# Editing a minibinder against an EndoU domain-containing protein

The target was an EndoU domain-containing protein from Actinomycetes, possibly just one domain of it.

Target sequence: MAGLHTFTAAITTYNLTIDGLHTYYVEAGATPVLVHNCGKISDETMNHVLHGNVNTDGEFGGWHMHPGSDPEAYPAGRFINGTLEMNPDGTATVRGTVGSYDEGWNLTAKNSIGHTFFPEGWGPEEIAAAGEDLLANGTYSRNGSIVTGMHRGVSMTGLLSKGELSTFFPNGG

Starting binder: QLTNEEQRKLTKEFLSAFDKELQKIYKEKGAKEKILKFLDEAADFAVDFNDQLSNPVIRESFYESYLGIKNLFLKKINQ

A model of the two together, with the target as the first chain:
């Protein structure tokens, strides 16, 4: 495919200008620690996934518990614009933008596309169970930094930092 | 060592290139099969690129956006 060749060449150029691409491959030896540790999800990660937060750099992330799952929740996440589209697997995707207020009460938009929510009715306990299922039964990338899996028919992705889940979210399918 | 600004710049460039190539293929004859093949072949590059990002929030934003673009085109070709 001519299009894939052009895209691959552009990305290869970036990888060659990014120091450490080959170092990444060499250092990405098997890191099965989550599988062996039966991974636990930190309170920080659960707060990030359930409610979202703004970090010290002012970047908003997380907030994947559907607002209808816990109407009494007080998430950091806010709808900025757009609509909520129901996916076949019961998850929802925002067609538009989400974000959060920073310390100065400035609205900080999430720098991402296609923000997702777990199914309505999945509260904190079900989402925690989904994260644990993902860690225990998911499929890990070669270096262990990304895990994919399914929980009650919902496809999801988790990102790992230093062998621990830093976030997880539904794929929107 | 990449700064956060450099990581944000590179992620924008990757996502832009990814989206533009998908837009281009979508306009071609036989777009569905070509997009499925392109997405399959691009997957390892997206993982490898994400692994080079040291800032966890930028890594998260990148990978969510990559999946968002991928899923948008999967919906378009199945309509």

Binder helices 1 and 2 initially covered a nonpolar patch around target Phe7 and Ile11. Helix 3 crossed a mixed surface including target His48, Lys110, Leu159 and Phe169. All structures and binding outcomes here were predicted, not measured.

Each mutant was built on the running best, and its edits were dropped unless described as kept. Edited residues always belong to the binder.

## Glu60 to Gln

Glu60, in helix 3, hydrogen-bonded to target His48 and the Gly62 backbone. After the edit to Gln, the binder was predicted to bind far more loosely. Gln60 bonded to target His48 and Thr167 but no longer to Gly62. The two side chains are similar in size, so the site probably depends on the carboxylate's charge or its paired acceptor oxygens.

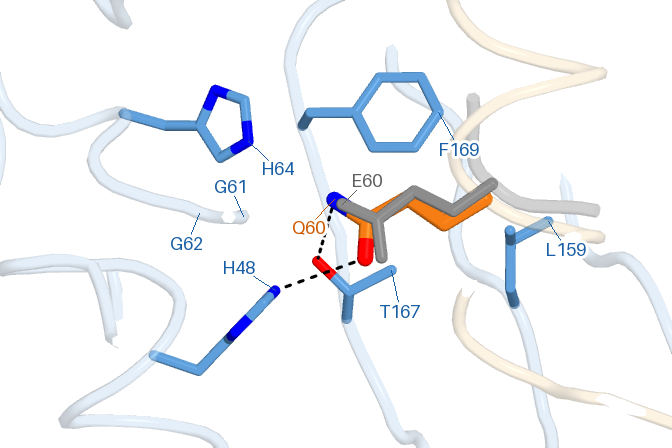
Glu60 to Gln, with the old side chain gray, the new one orange, and target residues including His48, Gly62 and Thr167 blue. Only one of the repeated predictions is pictured each time, with dashes for its possible hydrogen bonds; a bond that most other predictions lack is treated as absent in the text.

## Ser65 to Leu

Ser65, in helix 3, hydrogen-bonded to the backbone of target Ile113. The Leu mutant was expected to bind less avidly than the running best. Leucine lay against target Ser112 and Ile113, while binder Ile69 lost its hold on Ile113. A branched side chain may have disturbed the neighboring packing.

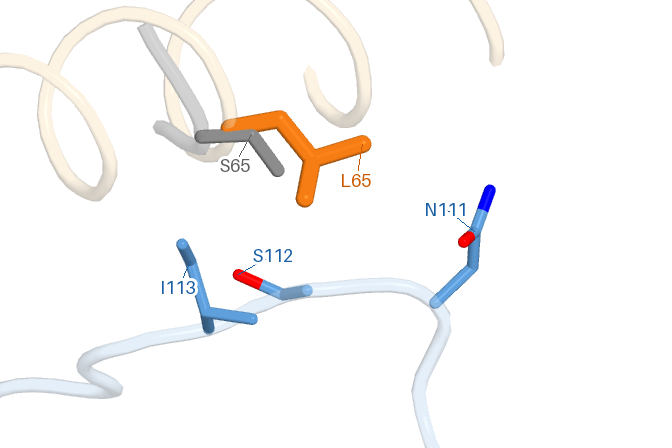
Ser65 to Leu beside target Asn111, Ser112 and Ile113.

## Glu13 to Gly, Glu21 to Met, Glu64 to Phe

In helix 1, Glu13 bonded to target Tyr14 and Glu21 touched Gly3 and Phe7; in helix 3, Glu64 formed a salt bridge with target Lys110. With Gly, Met and Phe substituted, the binder greatly underperformed the running best in prediction. No reliable pose emerged. Losing the salt bridge or weakening a helix with glycine could each have contributed.

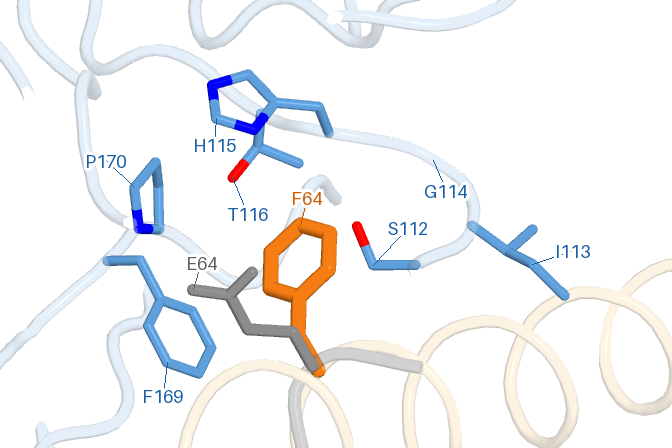
Glu64 to Phe near target Ile113, His115 and Phe169.

## Asn4 to Asp, Phe14 to Leu, Arg59 to Lys

Asn4 bonded to target Asp57, Phe14 covered target Phe7 and Ile11, and Arg59, in helix 3, bonded to the target's Leu160 backbone. Per the model, these edits probably lowered affinity. Both hydrogen bonds vanished, and Leu14 reached only Phe7. Even conservative swaps can matter: aspartate may repel Asp57, and lysine lacks arginine's broad array of hydrogen-bond donors.

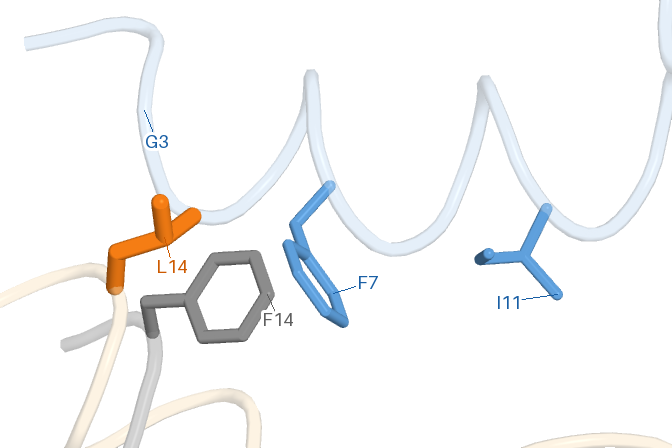
Phe14 to Leu with target Gly3, Phe7 and Ile11.

## Leu36 to Glu, Phe45 to Val, Gln52 to Lys

Within helix 2, Leu36 had no lasting contact, Phe45 rested on target Thr8 and Ile11, and Gln52 grazed target Ile18 and Leu21. For this variant, predicted affinity held steady. Val45 retained Ile11, while Glu36 and Lys52 made little or no contact, suggesting that these positions contributed little.

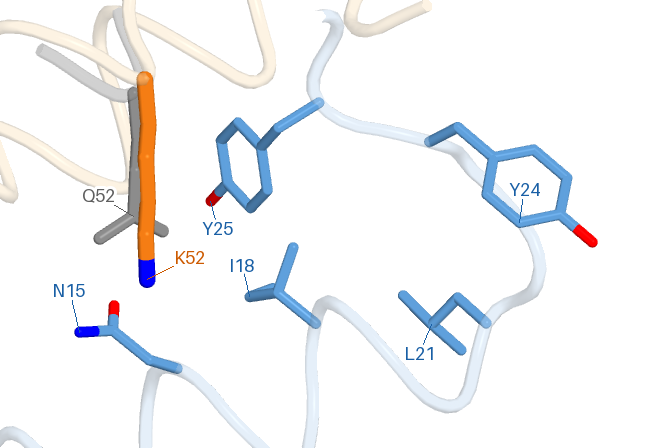
Gln52 to Lys near target Asn15, Ile18, Leu21 and Tyr25.

## Val57 to Phe

Val57, early in helix 3, touched target Asn55 and Glu59. After the edit to Phe, the binder was predicted to bind tighter, and the edit was kept. The ring retained both partners and added target His48, Asn53, Phe60 and Gly61. It probably filled space that valine could not reach.

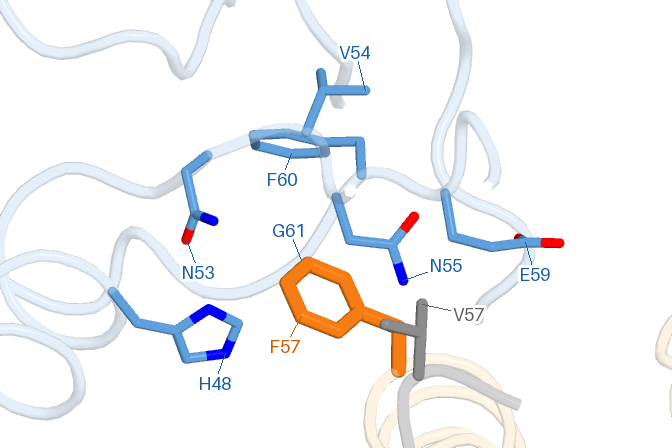
Val57 to Phe among target His48, Asn53, Asn55 and Phe60.

## Phe14 to Tyr, Glu21 to Lys, Glu64 to Ser

Phe14 covered target Phe7 and Ile11, Glu21 touched target Gly3, and Glu64 engaged target His64, Lys110 and Phe169. This mutant was expected to bind far less avidly than the running best. The pose shifted, helix 1 shed contacts, and Ser64 retained only Phe169. The missing salt bridge or a hydroxyl on the nonpolar patch might have been responsible.

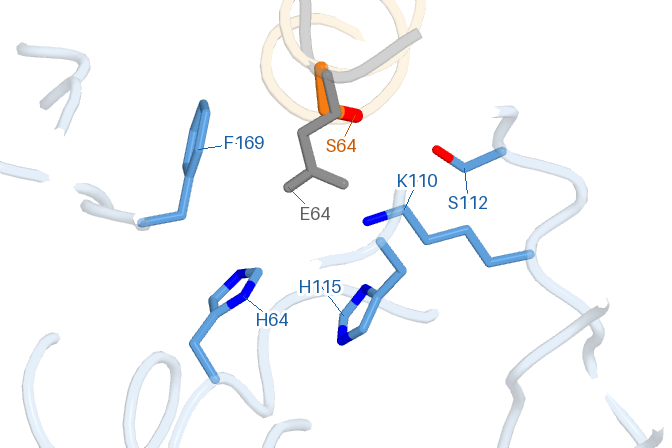
Glu64 to Ser with target His64, Lys110 and Phe169.

## Leu10 to Ile, Ile58 to Tyr, Leu67 to Met

Leu10, in helix 1, met target Tyr14; in helix 3, Ile58 met target Glu59 and Leu67 skimmed target Thr157, Phe169 and Asn171. In prediction, the edited binder performed like the running best. Met67 settled against Phe169 and Asn171, while Ile10 and Tyr58 made only glancing contact. Small gains and losses may have canceled.

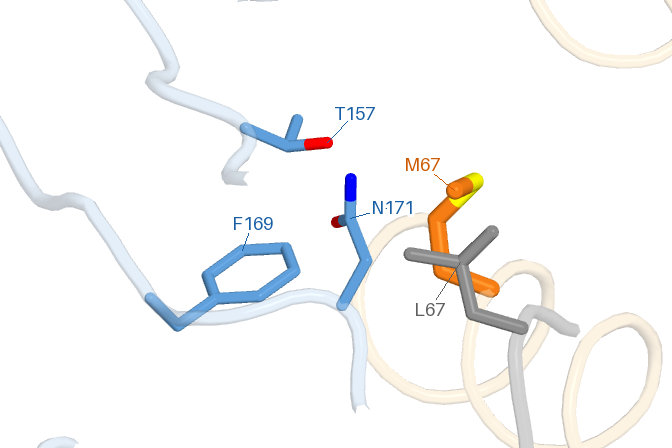
Leu67 to Met beside target Thr157, Phe169 and Asn171.

## Ala46 to Val, Asn50 to Val, Ser65 to Lys

In helix 2, Ala46 had no stable partner and Asn50 brushed target Ile146 and Leu159; Ser65 still bonded to target Ile113. Per the model, the combination probably boosted affinity, and all three edits were kept. Val50 packed against Ile146, a plausible hydrophobic gain, though no edit was tested alone. Lys65 touched Ile113 without the backbone bond, so losing that bond seems insufficient to explain the earlier Leu65 result.

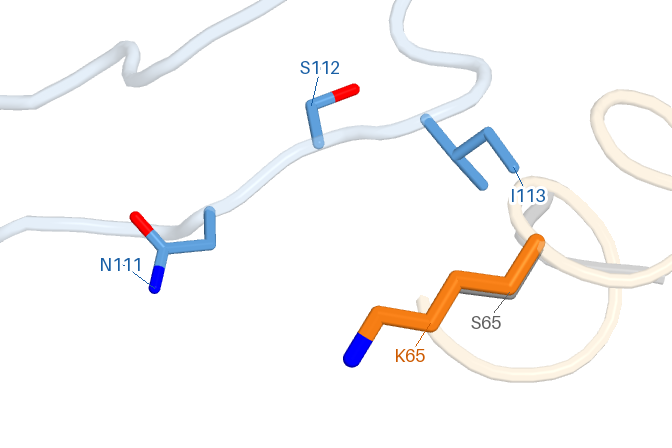
Ser65 to Lys beside target Asn111, Ser112 and Ile113.

## Asp48 to Glu, Phe49 to Leu, Leu67 to Glu

In helix 2, Asp48 paired with target Arg142 and Phe49 touched target Leu16; Leu67 lay against target Asn171. For this variant, computed affinity declined sharply. Glu48 preserved the salt bridge, but Leu49 and Glu67 both disengaged. Lost packing therefore seems a likelier cause than the longer acid at position 48.

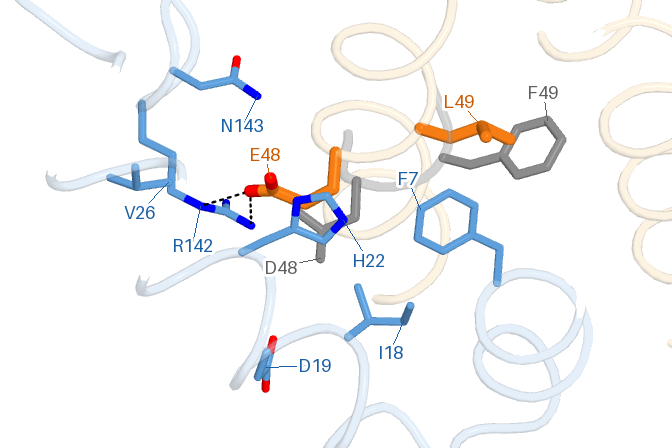
Asp48 to Glu and Phe49 to Leu with target Phe7, Ile18 and Arg142.

## Phe18 to Tyr, Arg59 to Leu, Asn71 to Ser

Phe18, in helix 1, touched target Phe7, while Arg59 and Asn71, in helix 3, bonded to the target backbone at Leu160 and Asn171. After these edits, the binder was predicted to bind much more loosely. Tyr18 stayed on Phe7 and Leu59 met target Leu159, but both backbone bonds disappeared. Packing apparently could not replace those polar anchors.

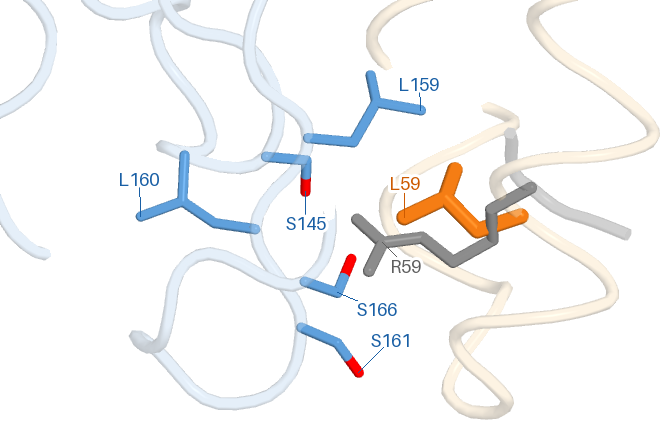
Arg59 to Leu near target Leu159, Leu160 and Ser166.

## Asp51 to Gln, Ser61 to Asp, Leu72 to Glu

Asp51, in helix 2, touched target Asn143; in helix 3, Ser61 lacked a steady partner and Leu72 grazed target Arg95 and Ile113. The edited binder outperformed the running best in prediction, and all three edits were kept. Gln51 hydrogen-bonded to Asn143, while Asp61 and Glu72 formed salt bridges with target Lys110 and Arg95, respectively. Better charge matching probably helped, although the contributions were not separated.

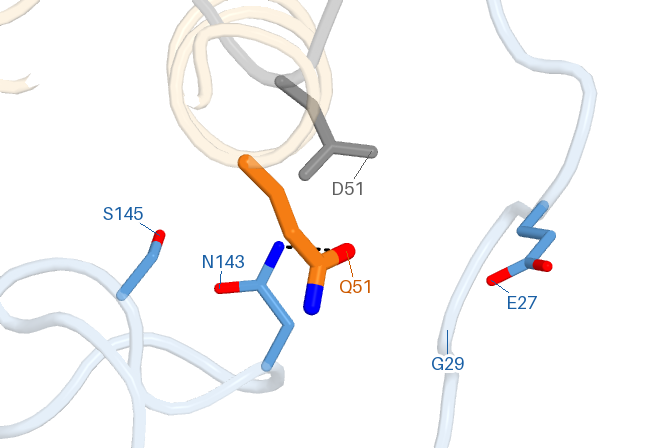
Asp51 to Gln beside target Asn143 and Ser145.

## Lys9 to Trp, Asp44 to Trp, Val50 to Lys

Lys9, in helix 1, had no lasting contact; in helix 2, Asp44 paired with target Arg142 and Val50 covered target Ile146. Per the model, these edits probably lowered affinity severely. The pose was too uncertain to assign contacts. Removing a salt bridge and placing a charge against Ile146 were both plausible causes.

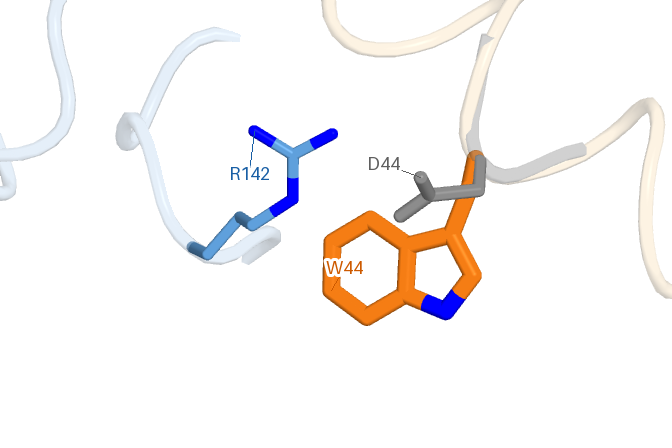
Asp44 to Trp near target Arg142, with the mutant laid onto the earlier design's pose.

## Arg59 to Pro

Arg59 now lay along target Leu159 and bonded to Ser166 and the Leu160 backbone. For the Pro variant, predicted affinity declined. Proline only brushed Leu159 and cannot donate hydrogen bonds. Lys, Leu and Pro all lost the Leu160 bond in poorer mutants, suggesting that arginine's reach and donors mattered.

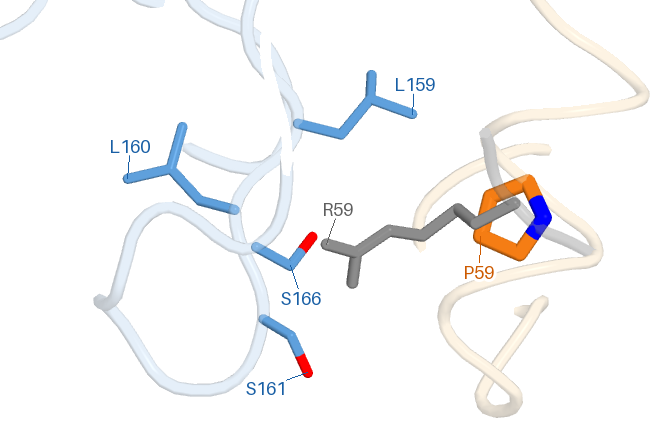
Arg59 to Pro with target Leu159, Leu160 and Ser166.

## Phe45 to Asp

By this stage, Phe45 rested on target Ile18 and Leu21. The Asp mutant was expected to bind about as well as the running best. Asp45 made no persistent contact. Together with the earlier tolerance of valine, this suggested that the ring was dispensable despite touching the target.

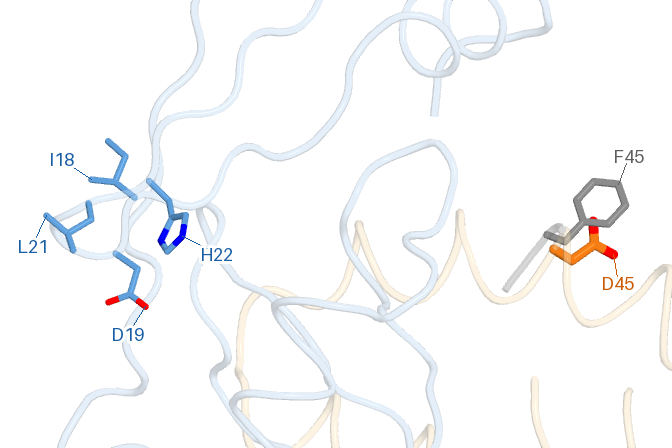
Phe45 to Asp near target Ile18 and Leu21.

## Glu21 to Trp, Asp48 to Met, Ile69 to Gln

Glu21 no longer had a stable partner, Asp48 engaged target Tyr25 and Arg142, and Ile69, in helix 3, covered target Ile113. The edited binder underperformed the running best in prediction. In a shifted pose, Trp21 reached target Gly3, Thr6 and Phe7, but Gln69 scarcely met Ile113, and both Met48 and binder Asp44 were left without salt bridges to Arg142. The new packing apparently did not offset those losses.

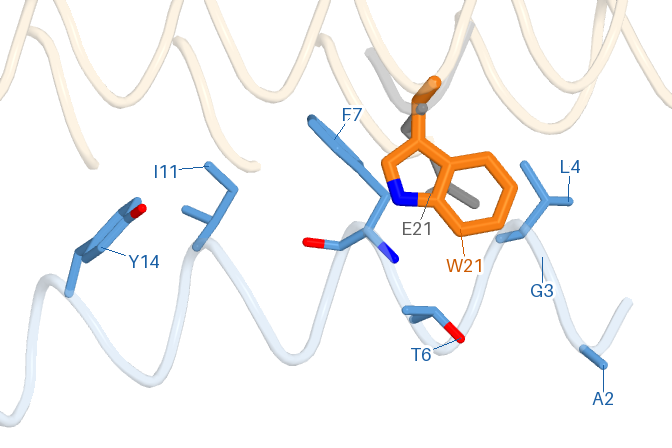
Glu21 to Trp with target Gly3, Thr6 and Phe7.

## Val50 to Lys, Phe57 to Arg, Glu60 to Arg

Val50 covered target Ile146, Phe57 nestled beside target His48, and Glu60 bonded to target His48, Gly62, His64 and Thr167. After these edits, the binder was predicted to bind far more loosely. No dependable pose remained. Positive charges probably suited neither the packing sites nor the carboxylate's niche, though no single edit could be blamed.

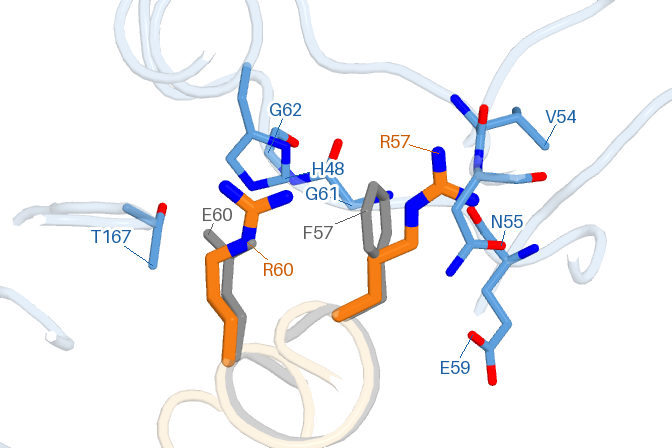
Phe57 to Arg and Glu60 to Arg, laid onto the earlier design's pose, near target His48, Gly62 and Thr167.

## Lys9 to Asp, Glu21 to Gly, Val47 to Ile

Lys9 and Glu21 lacked steady contacts; Val47, in helix 2, touched target Ser141 and Arg142 and made a backbone hydrogen bond to Asn143. For this variant, computed affinity held steady. Ile47 preserved those contacts and added a backbone bond to target Ser145, while Asp9 stayed free and Gly21 grazed target Leu16. The edits were probably too conservative or peripheral to matter.

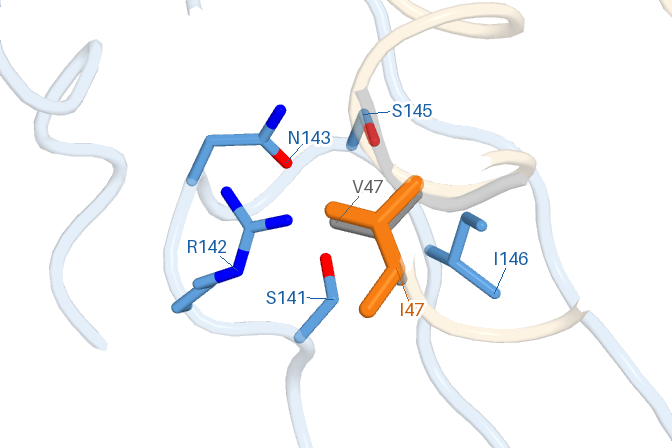
Val47 to Ile beside target Ser141, Arg142, Asn143 and Ser145.

## The overall best design

The best design combined Ala46 to Val, Asn50 to Val, Asp51 to Gln, Val57 to Phe, Ser61 to Asp, Ser65 to Lys and Leu72 to Glu. It was predicted to bind far better than the start, with a confidently modeled interface.

Final binder: QLTNEEQRKLTKEFLSAFDKELQKIYKEKGAKEKILKFLDEAADFVVDFVQQLSNPFIREDFYEKYLGIKNEFLKKINQ

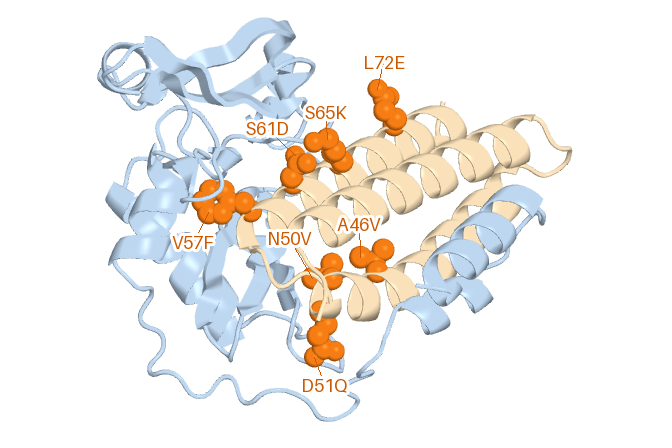
The final complex, with the target pale blue, the binder pale orange and side chains that differ from the start as orange spheres.

## What this target wants from a binder

The predictions favored an interface carried by helix 3. Single edits gave the clearest evidence: an aromatic ring at binder position 57 beside target His48, arginine at 59 reaching the target's Leu160 backbone, and glutamate at 60, where even glutamine was very costly.

Grouped edits gave more tentative support to acids at binder positions 61 and 64 facing target Lys110, at 72 facing target Arg95, and at 44 and 48 facing target Arg142. They also favored a small hydrophobic residue at 50 against target Ile146, and amides at 51 and 71 for hydrogen bonding.

The predictions disfavored mutants that removed these polar anchors, put leucine at binder position 65, or placed positive charge at 50, 57 and 60. Both mutants replacing binder Phe14 also fared worse, though each carried other edits. Binder position 45 tolerated both valine and aspartate, making it the best-supported place for variation.